The starting design was an antibody Fv against venom protein 59.1 of the scorpion Lychas mucronatus, with its heavy chain (HC) mainly on the target's loops and its light chain (LC) mainly on the strands. All structures and binding effects here were computed, not measured.

Target: EQECNCDKSCEPVKDCTFGTAMDKCGCCEVCAVGIGHFCGKFFNNAVCAEGLKCAKLGEGADGEALEICLRA

Starting design: VH: QVQLQESGPGLVKPSQTLSLTCSFSGFSLSTTEDVLGWIRQPSGKGLEWLAHIPYKDLKGYNPSLKSRLTISKDTSKNQVSLKITSVTAADTAVYFCAHSQNYLMSFEYWGQGTLVTVSS VL: DIQMTQSTSSLSASVGDRVTITCRASQSINEKLNWYQQKPGKAVKLLIYYADNLESGVPSRFSGSGSGTDYTLTISSLQQEDFATYFCQQFNLNSSTFGQGTKLEIK

This is the structural model for those sequences.
């Protein structure tokens, strides 16, 4: 939880199909992913669109959490 | 635009291995979150999910059939295959491949299906 | 694992009726359920995903609802073209199960 540091400037976002969301640390705006899409640590830290949460549905063969965006 | 076409042997003898191929276009299992699934329907009966395969290597199999099923993909050919070993008459069905754009397994595109009959 | 029961295998109704088709899960599935329509000679059609979301191109007379173990598909005013068999489907990352189907016959 405290690897977060907002020292870097944010990359601009544009043409986000599912809108925007704040990244995991709340530092930068990023393109969000929609309902039913993979999210979280093992999927490039993808962040769910507004109204959704990144929910664990299972684990991969190596024990990694497999998460998708579902209703909050 | 998503298109799916099943191909299979038509007739298979008991105890043999049934091999099915789904050729697809309009998406890629190597660069997207698309999921392809196999569903079968015996004549006059309901739908039975068999297996699915997403871009990530997180395959799913029907637990009652898992020991007999293998799903695999060849992303360079845009094909997904299903093998069912040790077939019996109970495996006679129309076999569909179907596509979902996400991991809700909400299959919005289905092929026309291919009939496989298991008979000696 | 999870079993889906559509307790009514066949249902008859008239054009204009409100029709409800039910589906019960053997355990709570947290709304992870889709609904499909199958007509003879036609491709299977997705109607509702994630319990209550209407698929694009599906008429608004179709709706889904439910929570926990009990889910319903409702057709608010039945039309002649709604004669079909309807299936529910639960999903998770490593498995999926269809209900047995409910055949809707129009009087």
């Amino acid at each position: 939880e405290q690897e977060c540091n907002c020292d870097k400037s944010c990359e601009p976002v544009k043409d986000c199909t599912f809108g925007t969301a704040m990244d995991k640390c709340g530092c930068c705006e990023v393109c969000a992913v929609g309902i039913g899409h993979f999210c979280g640590k093992f999927f490039n830290n993808a962040v769910c669109a507004e109204g959704l949460k990144c929910a664990k549905l299972g684990e991969g063969a190596d024990g990694e959490a497999l998460e998708i965006c579902l209703r909050a | 635009q998503v298109q799916l076409q099943e191909s299979g042997p038509g007739l298979v003898k008991p105890s043999q291995t049934l091999s099915l191929t789904c050729s697809f276009s309009g998406f890629s299992l190597s660069t997207t979150e698309d999921v392809l699934g196999w569903i079968r329907q015996p004549s006059g009966k309901g739908l039975e999910w068999l297996a699915h395969i997403p871009y990530k290597d997180l395959k799913g199999y029907n637990p009652s059939l898992k020991s007999r099923l293998t799903i695999s993909k060849d992303t360079s050919k845009n094909q997904v295959s299903l093998k069912i070993t040790s077939v019996t008459a109970a495996d006679t069905a129309v076999y569909f491949c179907a596509h979902s754009q996400n991991y809700l397994m909400s299959f919005e595109y289905w092929g026309q299906g291919t009939l496989v009959t298991v008979s000696s | 694992d999870i079993q889906m029961t559509q307790s009514t295998s066949s249902l008859s109704a008239s054009v204009g009726d409100r029709v409800t088709i039910t589906c019960r899960a053997s355990q709570s599935i947290n709304e992870k359920l889709n609904w499909y329509q199958q007509k003879p000679g036609k491709a299977v059609k997705l109607l509702i995903y994630y319990a209550d979301n209407l698929e694009s191109g599906v008429p608004s007379r179709f709706s889904g609802s439910g929570s926990g173990t009990d889910y319903t598909l409702t057709i608010s005013s039945l039309q002649q073209e709604d004669f079909a068999t309807y299936f529910c489907q639960q999903f998770n990352l490593n498995s999926s199960t269809f209900g047995q189907g409910t055949k809707l016959e129009i009087k």

Numbering is sequential along each chain, and residues without an HC or LC label are the target's. CDR-H3 lay along G36, H37 and F38, while CDR-H2 reached F43 and L66. The LC covered hydrophobic I35, L57 and L70, and LC E31 and LC D52 formed salt bridges with R71.

The first variant combined HC P54L, Y103I, L104A and S106T. HC Y103 had touched F38 and made a backbone hydrogen bond with G36, HC L104 had touched G36, and the others had no steady contact. Predicted affinity came out ahead, making this the running best. In a shifted pose, HC A104 took over the G36 bond and F38 contact, HC I103 met G36 and H37, and HC L54 grazed L66. Alanine may fit this loop more closely, though no substitution was isolated.

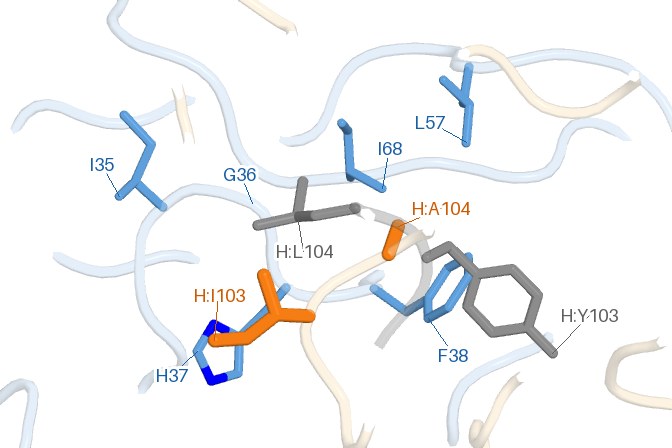
HC L104A and Y103I near G36 and F38, with the old binder overlaid on the new pose (old side chains gray, new orange, target blue). Only one of the repeated predictions is pictured each time, with dashes for its possible hydrogen bonds; the description keeps to bonds found in a majority of the models.

Next came HC T32S, at a position without steady contact, and HC N102Q, where the backbone had bonded to F38. With these, predicted binding held steady. Glutamine kept that bond, as might be expected of a main-chain interaction. Neither was retained.

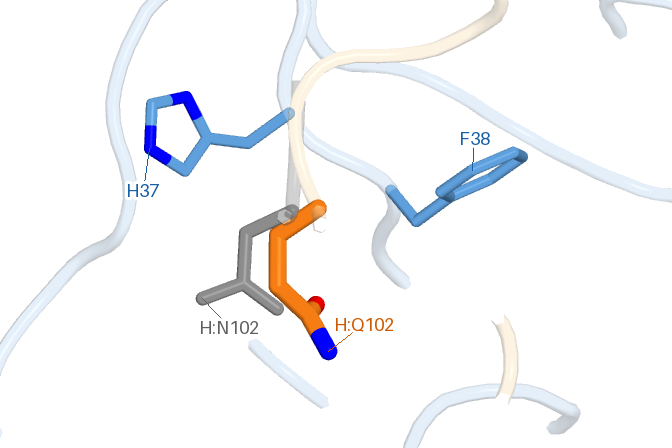
HC N102Q beside H37 and F38.

HC T32S was then paired with HC L36S, neither old residue having a steady partner. Modelled binding remained comparable, and the pair was dropped. HC S32 skimmed F43 and HC S36 stayed off the target, while gains and losses nearby perhaps cancelled.

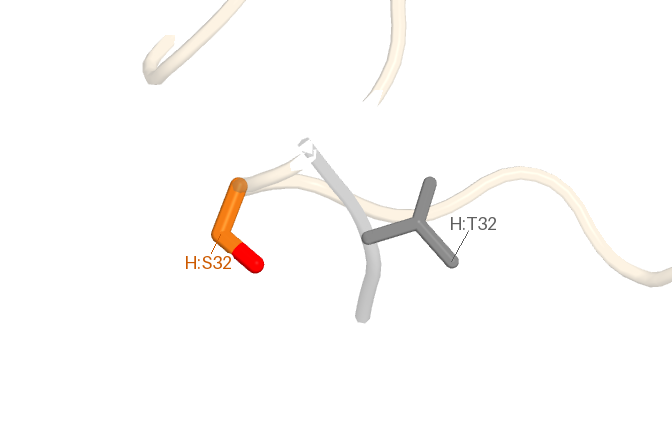
HC T32S, with the old binder overlaid on the new pose.

HC V35I and I103Y enlarged residues resting on F38 and on G36 and H37, respectively. Predicted affinity came out even with the running best, which stood. The isoleucine still met F38 and the tyrosine H37, so extra bulk apparently added little.

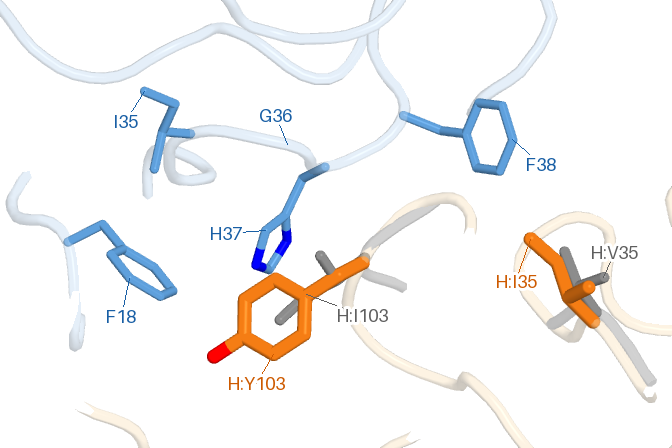
HC I103Y and V35I around G36, H37 and F38.

HC I103Y and A104L restored the original residues along G36 to F38, where the alanine held the backbone bond. With both, predicted binding weakened. No reliable pose emerged, so contacts cannot explain the loss, but the tyrosine's earlier tolerance casts suspicion on leucine.

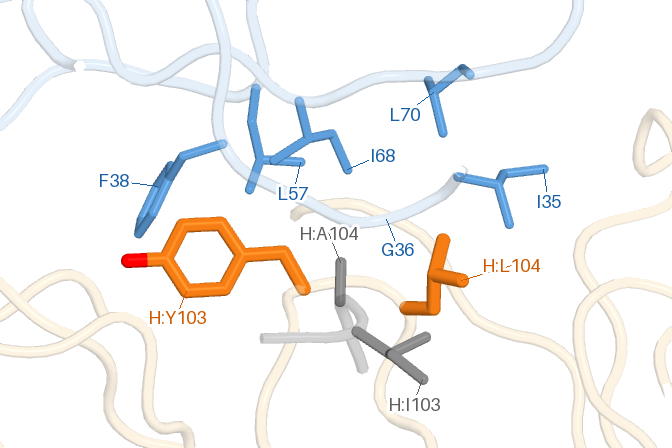
HC I103Y and A104L near G36 and F38, with the old binder overlaid on the new pose.

Another variant joined HC N102Q to the framework substitution LC Y49F. The asparagine had bonded to the F38 backbone, and the tyrosine had brushed I35. Computed binding improved, and both were carried forward. HC Q102 lay against H37 and LC F49 settled onto I35. Losing a hydroxyl plausibly suits that hydrophobic neighbor, although the gain belongs to the pair.

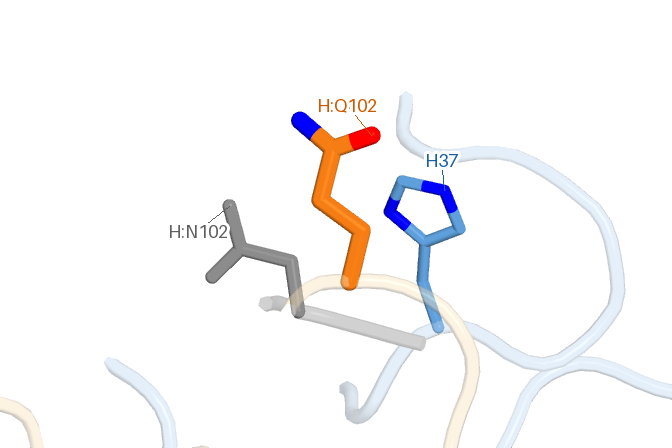
HC N102Q beside H37.

HC T32L, L54I and A104N came with LC K32E. The first two positions had lightly touched F43 and F38, respectively, HC A104 had held G36 and F38, and LC K32 had leaned on L57. Predicted affinity fell far behind, with no dependable pose to interpret. Polar asparagine at the alanine's site or a carboxylate beside L57 could each be costly.

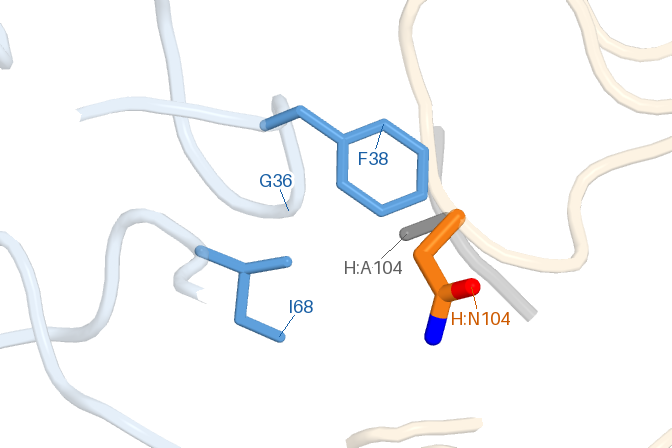
HC A104N among G36, F38 and I68.

HC T32S, Y55F, Q102N and I103K followed. The threonine had grazed F43, the tyrosine had covered F42, F43, E64 and L66, and the CDR-H3 pair had met H37 and G36. With these, modelled binding weakened. HC S32 and HC N102 engaged F43 and H37, but HC F55 lost steady contact and HC K103 only skimmed I35 and G36. The lost packing probably outweighed the gains.

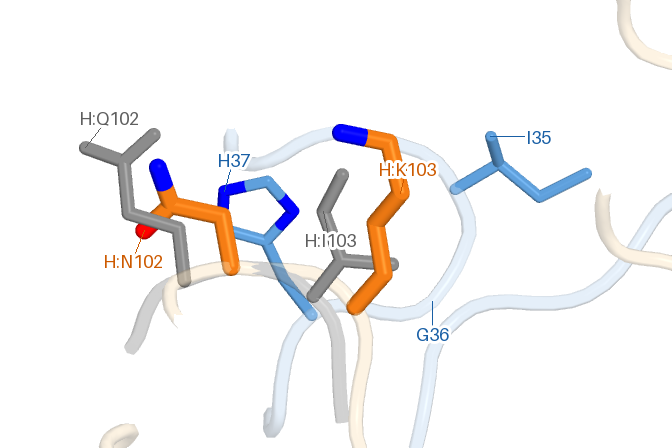
HC Q102N and I103K along I35, G36 and H37.

HC L58N and LC K32R replaced a leucine loosely touching E59 to A61 and L66, and the lysine on L57. Predicted binding deteriorated. HC N58 met G60 and hydrogen-bonded to the A61 backbone, but LC R32 hardly reached L57, and HC Y55 left F43 and E64. The new bond apparently could not repay those losses.

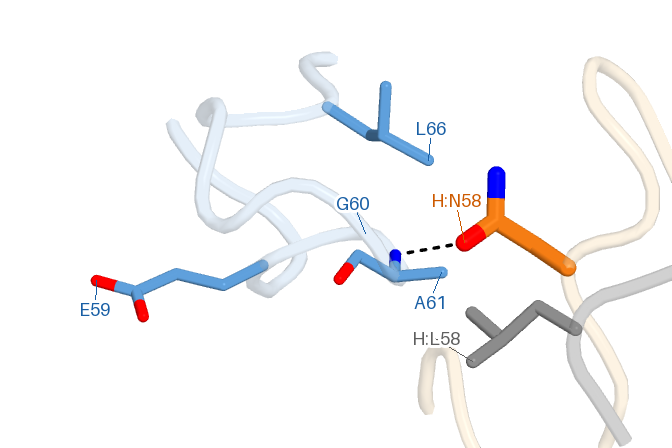
HC L58N near E59, G60, A61 and L66.

HC K56R and LC K32V exchanged lysines that had formed a salt bridge with E64 and rested on L57, respectively. Predicted affinity came out ahead, giving a new running best. HC R56 lost the bridge and merely brushed F42, whereas LC V32 contacted both L57 and L70. LC F91 also reached L57, and LC L93 bonded to it backbone to backbone. Valine's fit to this hydrophobic patch is the likelier explanation, though it was not tested alone.

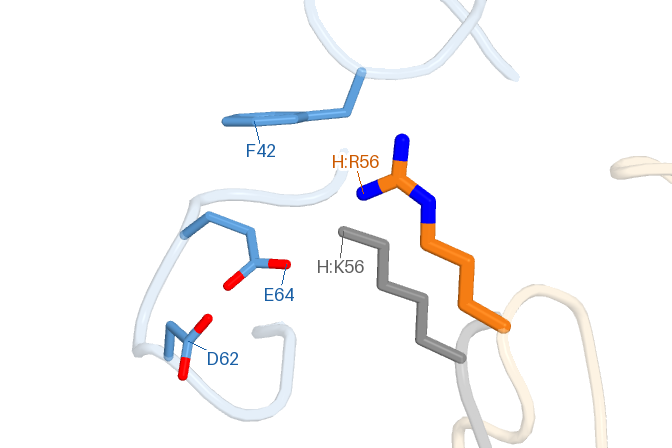
HC K56R near F42, D62 and E64.

HC T32M, Y55K, Q102H and I103N altered contacts with F43 (the first two), H37 and G36. With these, computed binding weakened sharply. HC K55 lay on F38 and F43, but HC M32 disengaged, both new CDR-H3 residues made only glancing contact, and the LC backbone bond to L57 disappeared. Loosening across both chains may explain the drop.

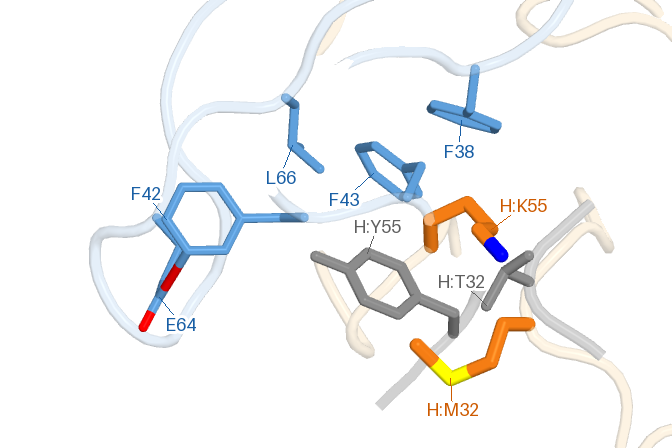
HC Y55K and T32M near F38, F42 and F43.

HC L58I, Q102P and A104L were combined with LC E31D. The old residues had engaged, in order, G60, H37, G36 with F38, and R71. Predicted binding deteriorated. In a shifted pose, HC I58 met L66, HC P102 met F38 and LC D31 kept the salt bridge, but HC L104 lost contact, ceding the G36 bond to HC I103. Leucine's bulk or proline's rigidity may have displaced the loop.

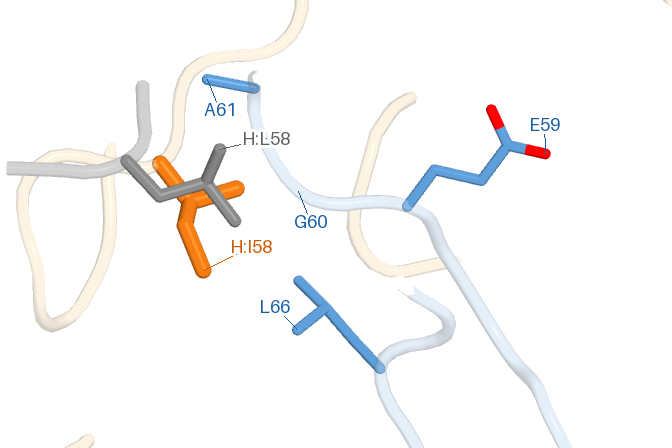
HC L58I near G60 and L66.

HC L36S and S100G changed residues with no consistent target contact. Predicted affinity came out even, and neither was kept. Both stayed off the target, yet the pose moved. HC A104 lost its G36 bond, perhaps offset by new contacts from other residues to H37 and F38.

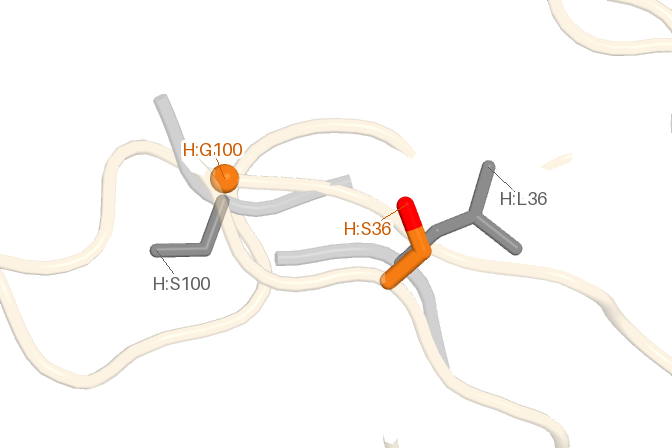
HC L36S and S100G, with the old binder overlaid on the new pose.

HC Q102N and LC F49Y reversed an earlier pair, at residues now resting on H37 and grazing I35. With this reversal, predicted binding weakened greatly. The restored residues made much the same contacts, which leaves the size of the loss unexplained locally, although HC T32 left F43, HC L58 left G60 and LC V32 left L70.

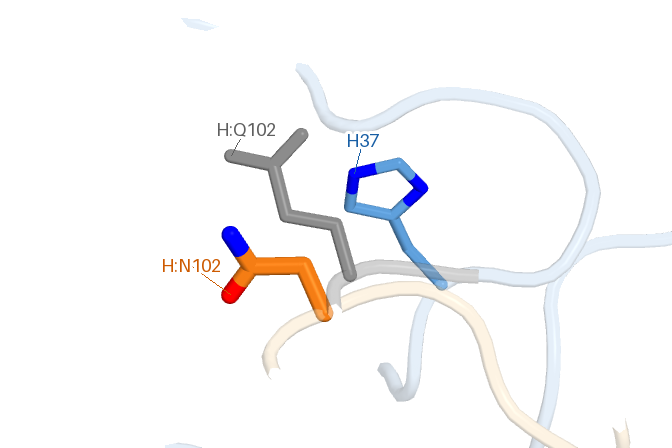
HC Q102N beside H37.

HC T32S and A104L replaced the threonine on F43 and the alanine on G36 and F38. Modelled binding deteriorated severely. Leucine kept the alanine's contacts and added H37, but the pose shifted, HC S32 disengaged and LC E31 lost R71. Since HC T32S had been tolerated earlier, making room for leucine seems the likelier cost.

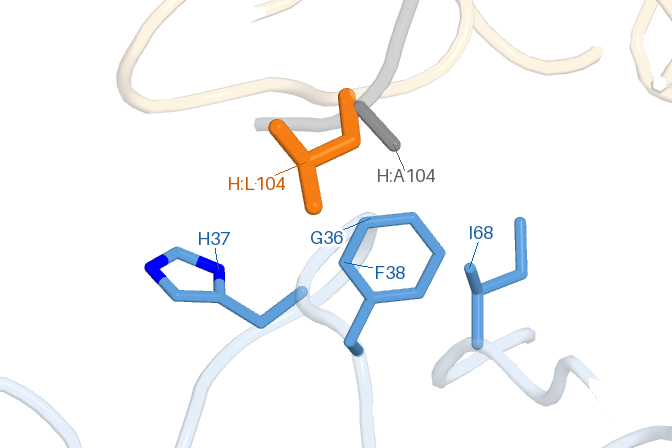
HC A104L among G36, H37, F38 and I68.

The best design overall carried HC P54L, K56R, N102Q, Y103I, L104A and S106T with LC K32V and Y49F. It was predicted to bind far better than the start, with moderate confidence in the interface.

Final design: VH: QVQLQESGPGLVKPSQTLSLTCSFSGFSLSTTEDVLGWIRQPSGKGLEWLAHILYRDLKGYNPSLKSRLTISKDTSKNQVSLKITSVTAADTAVYFCAHSQQIAMTFEYWGQGTLVTVSS VL: DIQMTQSTSSLSASVGDRVTITCRASQSINEVLNWYQQKPGKAVKLLIFYADNLESGVPSRFSGSGSGTDYTLTISSLQQEDFATYFCQQFNLNSSTFGQGTKLEIK

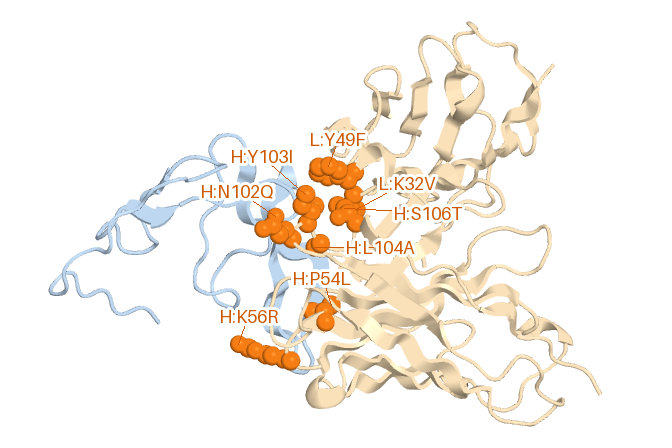
The final complex, with the target pale blue, the binder pale orange and substituted side chains as orange spheres.

For this target, the predictions favor a small alanine at HC 104 against G36 and F38, beside isoleucine at HC 103, where tyrosine also seemed tolerable. They favor HC Q102 on H37 together with LC F49, and keeping HC Y55 on F43. On the strands, they favor hydrophobic LC V32, LC Y50 and LC L93 over L57, I68 and L70, with acidic LC E31 and LC D52 meeting R71.

The choices to avoid, all inferred from combined substitutions, are leucine or asparagine at HC 104, lysine or asparagine at HC 103, and charged residues at LC 32. An extra hydrogen bond or salt bridge did not rescue predicted binding when packing elsewhere was lost.